# Fitting a minibinder to a Sphingobacterium lumazine-binding protein

The surface this binder covers runs from a helix, across neighbouring loops, to several strands, and it mixes aromatic side chains with charged ones. It belongs to a lumazine-binding protein from Sphingobacterium, possibly a single domain of it. The binder is a helical miniprotein of 90 residues.

Target sequence: MKTLVKTFVATAMIAISTCSMASVKPEERNLITADLAIDEYVGAMTEGQVANLDRLFTSDFNQKICGKQDLNHSRSEMIEFLKKQKGIKMNCKTTTQIVEELPDYAIAKVTMQFDGFSKTDLITLVKENGAWKISKSVNSYK

Starting binder: NEIIELIKKLSDYELGELLDQVLFMLFKLIKKTKDEEEKEKLEKAKKKIREAFNAPSPKRKEAFPDILEEFSDEILPKIIKKIKAILGED

The two are predicted to dock like this:
Amino acid sequence: MKTLVKTFVATAMIAISTCSMASVKPEERNLITADLAIDEYVGAMTEGQVANLDRLFTSDFNQKICGKQDLNHSRSEMIEFLKKQKGIKMNCKTTTQIVEELPDYAIAKVTMQFDGFSKTDLITLVKENGAWKISKSVNSYK
Amino acid sequence: NEIIELIKKLSDYELGELLDQVLFMLFKLIKKTKDEEEKEKLEKAKKKIREAFNAPSPKRKEAFPDILEEFSDEILPKIIKKIKAILGED
């Protein structure tokens, strides 16, 4: 099994945003690549970063939790949940892997490794009007 | 206590799944609850679930007695049902 460890250094792709703590935050429309949208999603899920949630998800976004019961979270439920988590950092190591990338479509695997278990989030991204957005999330655990 | 015995049966990743499911359940219940006292207990339980999520693996199961103290008799059966579903027992 190949484990890709992607050091989450948003600044490597956006050098001017390395100073976000001082005065500069990522622009709301800097989601011009799938990688940037994935980084924004991971920041929302694991670091409590909520500035771009309305632009991050497609209108028909849905999250599914794999298991014996079908569990689904709508776009509005996900956004409201994440806003309630503002500023809360999850104690996990995150890795990302782009599984497929086409000009307007991508599939990525986000693995959040906690102590003793991991949460895998398989996300679908689409490009709409020049901006990448998350259209689907499927969670499972290991 | 039935819940504690069920929690002992969970693997580490099954416990993680339970914590995640309970966290979202609490989020939804808090939105629906009009009783301020009950809402406050639910918020407290949610905080404890989040802390357990971030805790070292051995400490997660140890947190549950304190977490369960926040739950009413109406909520506890819902937790049992979620645990049994994760274990594949019903």

All structures and outcomes here are computed, not measured: each effect comes from comparing the scores of predicted interfaces. Every design is judged against the baseline, the best design up to that point. Replacements are always in the binder.

## D20→W

D20, in helix 2, forms a salt bridge with the target's K119 and both touches and hydrogen bonds to its Y141. What does tryptophan do here?

Prediction: The design is far inferior by the score. W20 packs against the target's M45, F81, K119 and Y141, but both polar bonds disappear. Added bulk apparently cannot make up for them.

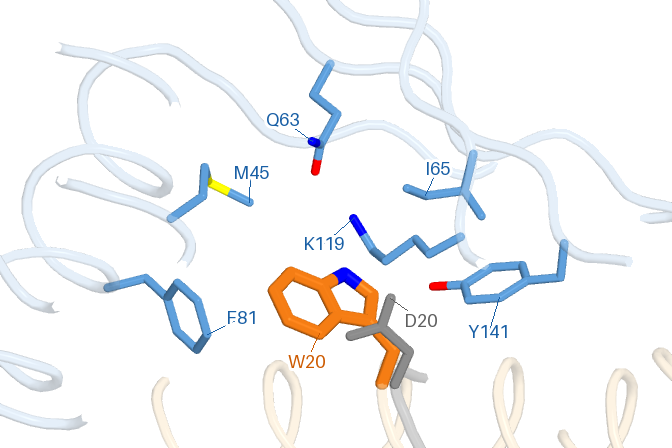
D20→W near the target's F81, K119 and Y141, with the old side chain gray, the new one orange and target residues blue. The close-ups each come from a single predicted structure, whose polar contacts are dashed; some don't hold up in repeat predictions, and the text doesn't count them.

## E17→Q

E17, also in helix 2, rests against the target's Y141. Does its charge matter?

Prediction: The score is about level. Q17 keeps that contact and adds a hydrogen bond to the backbone of the target's C66, so the charge seems dispensable.

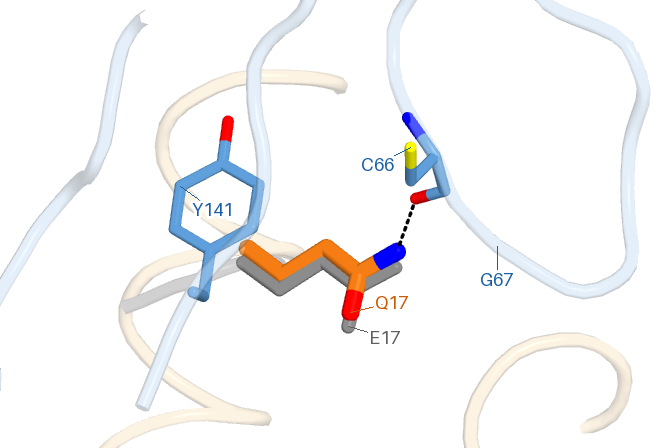
E17→Q beside the target's C66, G67 and Y141.

## K31→E/S57→P

K31 forms a salt bridge with the target's E80, while S57, in helix 4, touches the target's D115 and bonds to it through the backbone. How do a charge reversal and a proline fare?

Prediction: By the score, the pair is inferior. E31 puts like charges together, and P57, which has no backbone NH, loses the hydrogen bond. Either could be responsible.

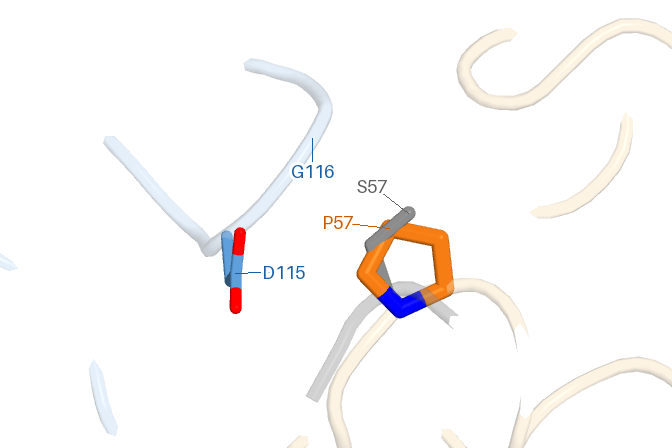
S57→P beside the target's D115 and G116.

## K81→Q

The binder's K81, in helix 5, has no steady contact with the target. Does glutamine make a difference?

Prediction: The score barely moves. Q81 makes no lasting contact either, although nearby A85 stops touching the target's Q69.

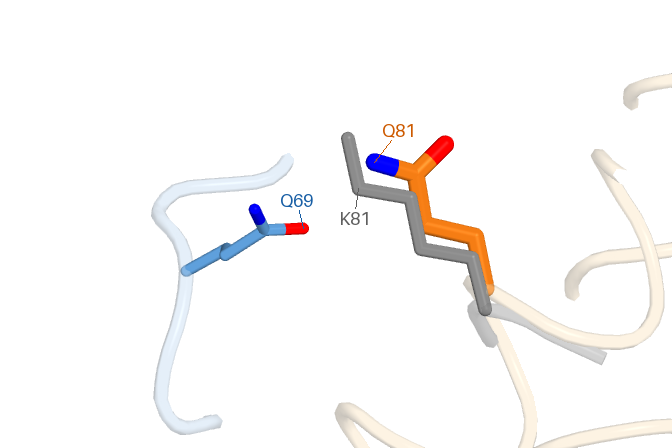
K81→Q with the target's Q69.

## F27→M/R60→A

F27 lies against E80, F81 and K84 on the target's helix. R60 packs against the target's F117 and hydrogen bonds to its D115 backbone. What follows from replacing both?

Prediction: This design scores as far inferior, and the model cannot place it confidently. Disturbing two separate patches at once may be too much, but the effects cannot be separated.

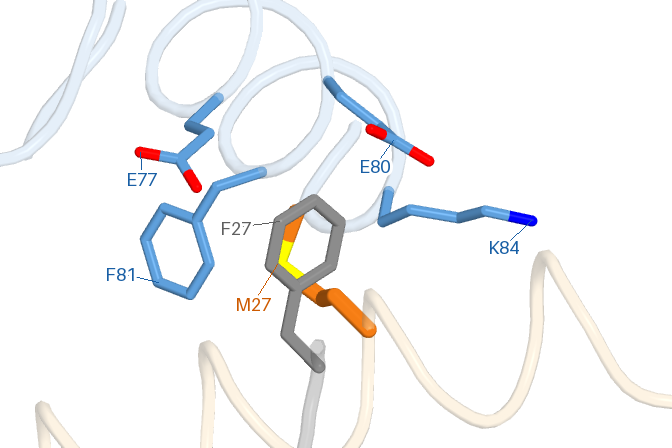
F27→M with the target's E77, E80, F81 and K84.

## D20→Q

Can glutamine, polar but neutral, stand in for D20 beside the target's K119 and Y141?

Prediction: The replacement is inferior by the score. Q20 still touches Y141 but makes neither the salt bridge nor the hydrogen bond. Tryptophan loses the same bonds, suggesting that this site favors a short, negative side chain.

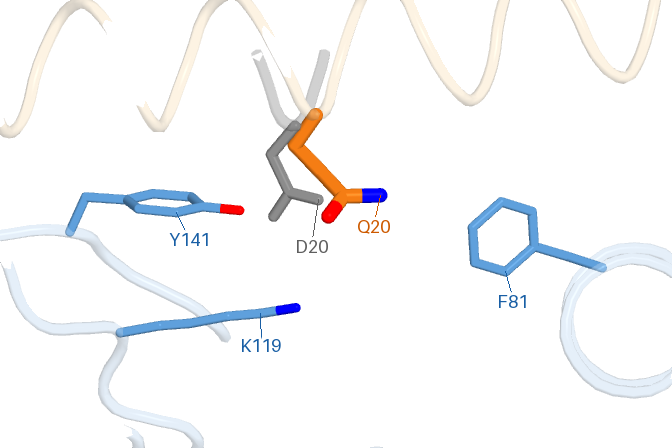
D20→Q near the target's F81, K119 and Y141.

## G16→M

G16, in helix 2, only grazes the target's F117 and Y141. What happens when it gains a side chain?

Prediction: The score rates it far inferior. M16 reaches F117, but the binder's F53 loses the target's F114, and other contacts shift. Methionine probably crowds a spot where the helix needs to sit close.

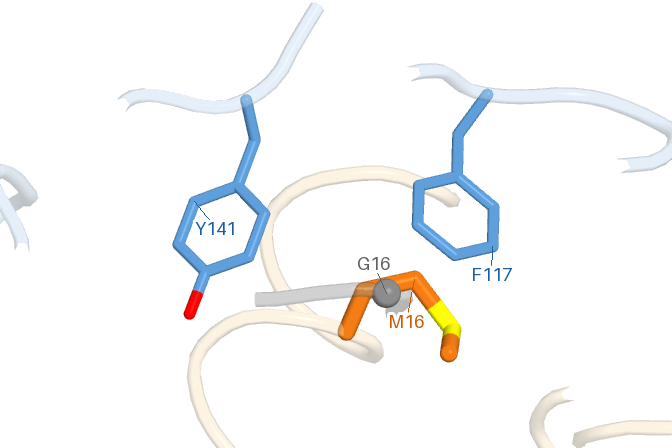
G16→M beside the target's F117 and Y141.

## D12→Y/A85→D

D12 makes only glancing contact with the target's G116 and F117, and A85 touches the target's Q69. How do tyrosine and aspartate compare?

Prediction: Together they are inferior by the score. Y12 hardly engages the target, and D85 loses Q69. The binder's Y13 gains contacts with the target's F117 and S118, but F24, F53 and S57 each lose one. That suggests a less favorable seating, which either replacement could cause.

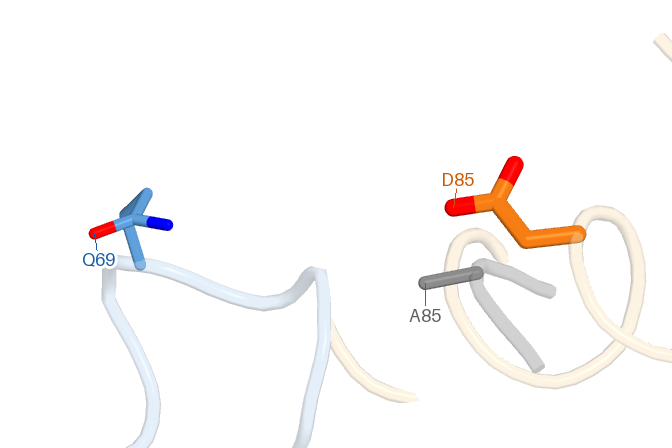
A85→D with the target's Q69.

## F53→Y/S57→A

F53, in helix 3, nestles among the target's M90, F114 and F117, and S57 meets the target's D115. What if one gains a hydroxyl and the other loses one?

Prediction: The design is superior by the score and becomes the baseline. Y53 keeps the hydrophobic contacts and adds a hydrogen bond to the target's K119. A57 retains the packing and backbone bond to D115, which evidently need no serine hydroxyl. The new bond is a plausible reason for the gain, though neither replacement is tested alone.

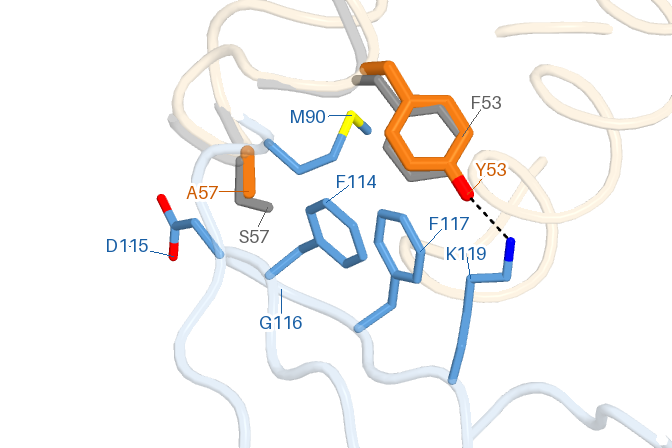
F53→Y/S57→A among the target's M90, F114, D115, F117 and K119.

## R50→V

R50, in helix 3, hydrogen bonds to the target's Q85 and leans on its I88. How does a short hydrophobic residue do?

Prediction: Valine is superior by the score and joins the baseline. It scarcely reaches either partner, while the binder's Y13 picks up contact with the target's Y141. Local contacts do not explain the gain. Perhaps removing a long, positive side chain near the target's lysines lets the binder settle.

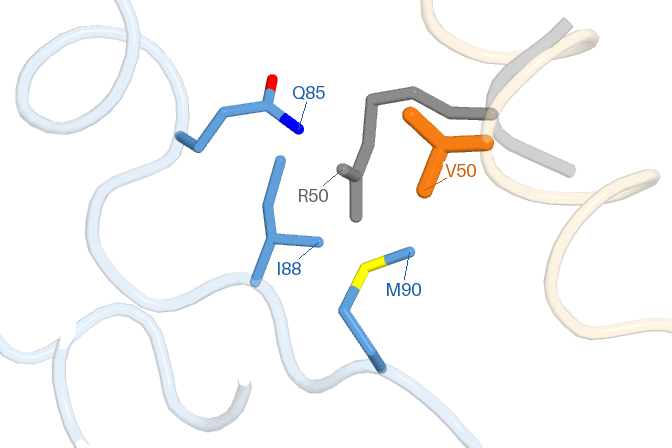
R50→V near the target's Q85, I88 and M90.

## Y13→H/F27→V

Y13 packs against the target's Y141 and K142, and F27 against its E80, F81 and K84. What do smaller residues do at both sites?

Prediction: The score finds this pair superior, and both are carried forward. H13 keeps both partners, and V27 keeps F81 and K84. The binder's F24, K28 and I30 gain packing with the target's M78, E77 and K84, respectively. Less bulk may let the helices fit more closely, but the credit cannot be divided.

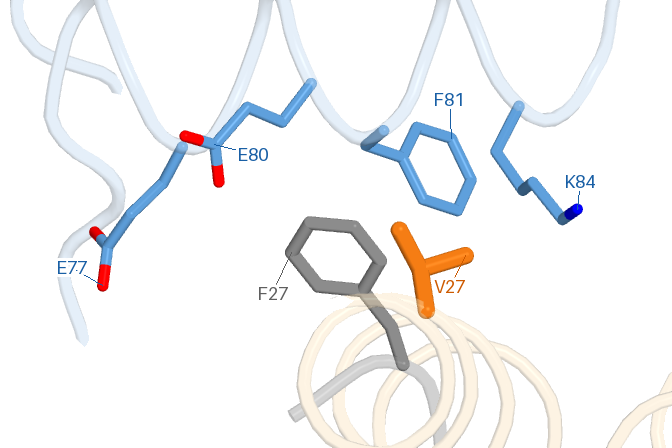
F27→V with the target's E77, E80, F81 and K84.

## F24→K/P56→F

F24 sits against the target's H73, M78 and F81, while P56, in a loop, just brushes the target's D115. How do lysine and phenylalanine fare?

Prediction: The result is far inferior by the score, with no reliable placement of the binder. A charge in a largely hydrophobic patch is a likely cause, though losing the loop's proline could also contribute.

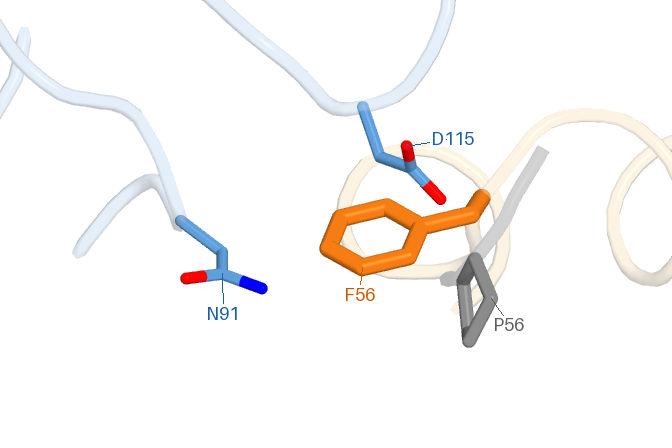
P56→F overlaid on the baseline's pose, near the target's N91 and D115.

## E43→I/R60→K

E43, in helix 3, forms a salt bridge with the target's K84, and R60 meets the target's F117 and D115 backbone. What changes with isoleucine and lysine?

Prediction: The design roughly ties with the baseline. K60 reproduces arginine's contacts, and I43 gives up the bridge. That bridge may matter little, or a new one between the binder's E14 and the target's K68 may compensate.

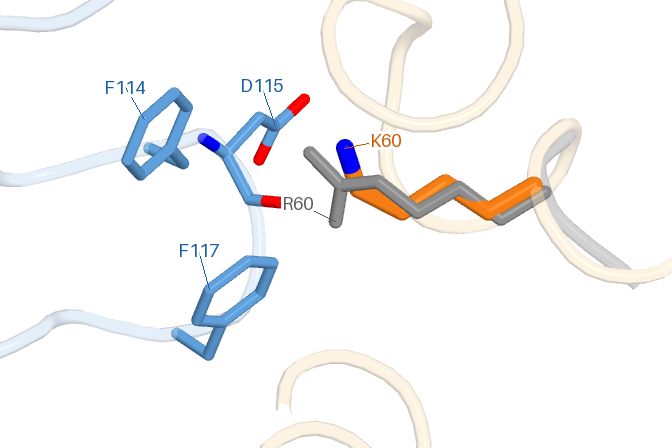
R60→K beside the target's F114, D115 and F117.

## E17→Q/P58→S

E17 touches the target's Y141, and P58, in helix 4, grazes the target's D115. What comes of glutamine and serine together?

Prediction: The score is essentially unchanged. Q17 stays on Y141, and S58 has no steady partner, so little is exchanged at the interface.

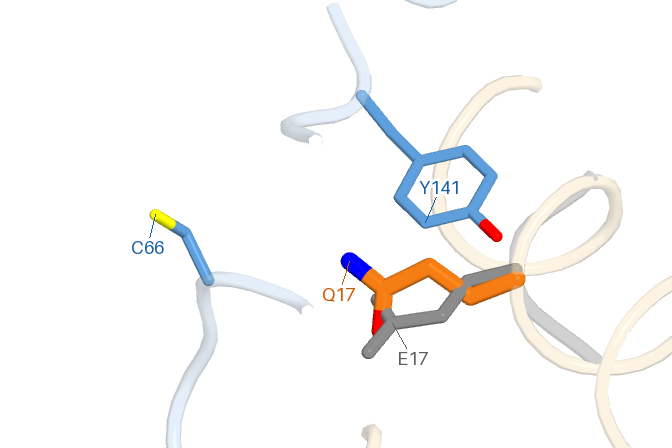
E17→Q beside the target's C66 and Y141.

## Q21→D/K46→P

Q21 packs against the target's L71. K46, in helix 3, lies along the target's K84, hydrogen bonding to its backbone and to Q85. How do aspartate and proline compare?

Prediction: The score marks this design as inferior. D21 hardly reaches L71, P46 loses both hydrogen bonds, and the binder's K31 loses its bridge to the target's E80. Proline may also distort the helix, though its effect is not isolated.

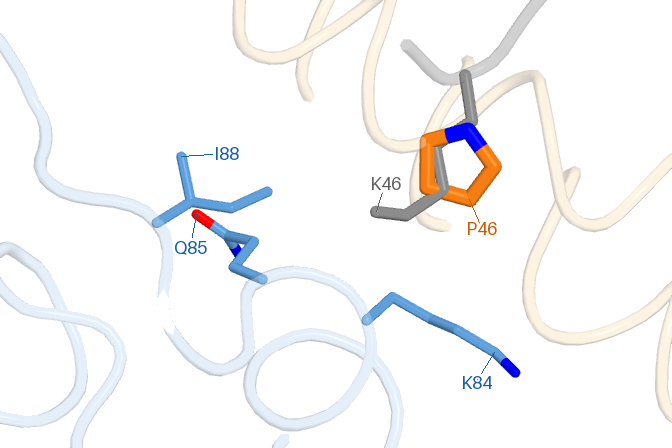
K46→P near the target's K84, Q85 and I88.

## E14→D

E14, in helix 2, only brushes the target's K68. Does shortening it matter?

Prediction: There is no clear change in the score. D14 has no steady contact, consistent with a peripheral position.

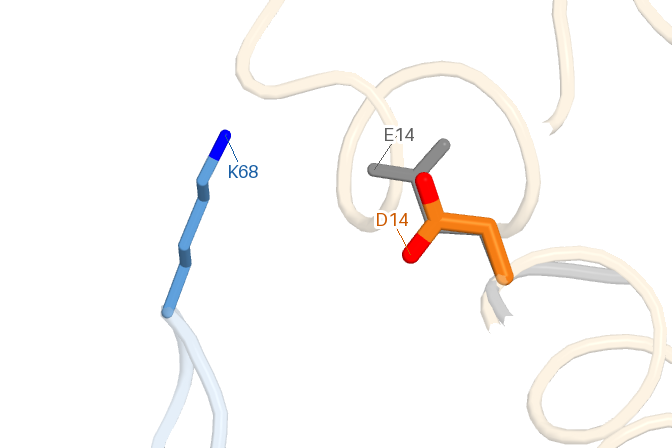
E14→D with the target's K68.

## E17→Q

E17 still rests on the target's Y141. What does glutamine alone do in the present baseline?

Prediction: The two designs score about equally. Q17 preserves the packing, again suggesting that charge is unimportant here.

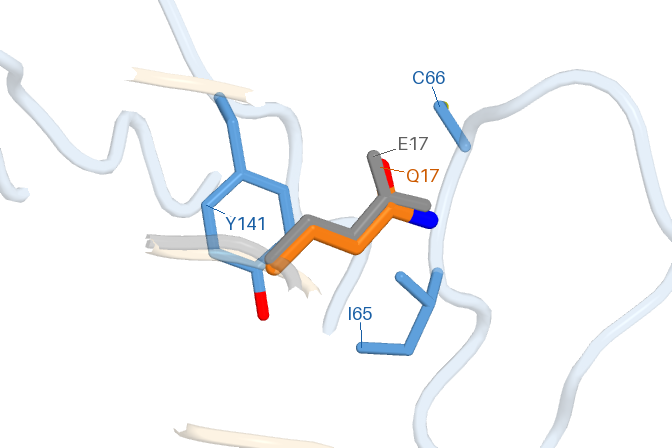
E17→Q near the target's I65, C66 and Y141.

## E17→D/V50→R

E17 touches the target's Y141, and V50 barely meets its Q85 and I88. What happens with a shorter acid and the original arginine?

Prediction: This combination is inferior by the score. D17 keeps Y141 and R50 packs against I88, but the binder's K31 and E43 lose their salt bridges. Arginine is the likelier cause, given the earlier gain from removing it, although aspartate is not tested alone.

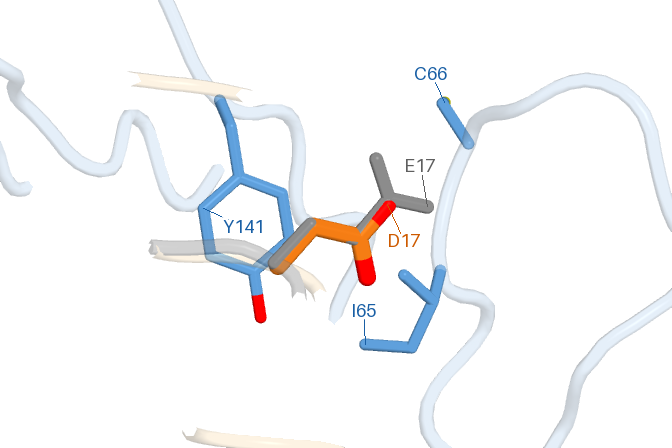
E17→D near the target's I65, C66 and Y141.

## E17→N/K46→Y

E17 lies on the target's Y141, and K46 hydrogen bonds to the target's Q85 and K84 backbone. How do asparagine and tyrosine do?

Prediction: The score stays about even. N17 keeps Y141, and Y46 packs against K84 without either hydrogen bond. Those bonds therefore seem dispensable, and their loss alone probably does not explain the result with proline.

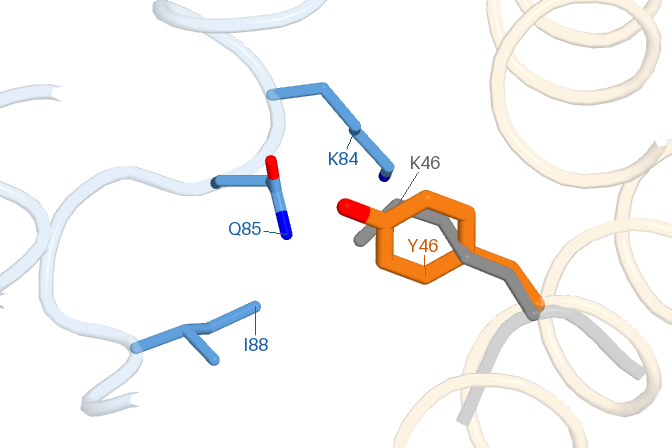
K46→Y near the target's K84, Q85 and I88.

## What the predictions favor

The best design carries Y13→H/F27→V/R50→V/F53→Y/S57→A. It is far superior to the start by the score, and its interface is predicted with confidence.

Final binder: NEIIELIKKLSDHELGELLDQVLFMLVKLIKKTKDEEEKEKLEKAKKKIVEAYNAPAPKRKEAFPDILEEFSDEILPKIIKKIKAILGED

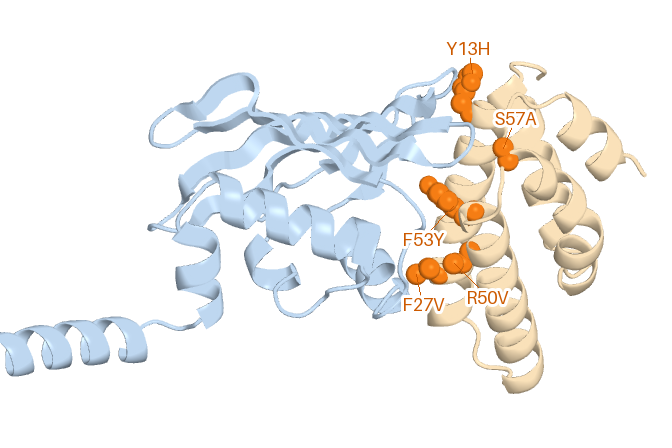
The final complex, with the target pale blue, the binder pale orange and side chains that differ from the start as orange spheres.

The predictions favor a binder that surrounds the target's K119 with polar partners: aspartate at 20, which also bonds to the target's Y141, and tyrosine at 53, whose ring lies among the target's M90, F114 and F117. Against the target's helix, the favored arrangement has hydrophobic L23, F24 and V27 on F81, with lysines at 28 and 31 facing the target's E77 and E80.

At the loop around the target's D115, the models suit a small residue with a free backbone NH at 57 and arginine or lysine at 60. They prefer glycine to methionine at 16 and valine to arginine at 50, and accommodate histidine at 13. Binder positions 14, 17 and 81 appear tolerant of the polar replacements tried.

The clearest things to avoid are bulk at 16 and loss of the aspartate at 20. Paired replacements also argue, less firmly, against a charge at 24, an acid at 31 and proline at 46 or 57.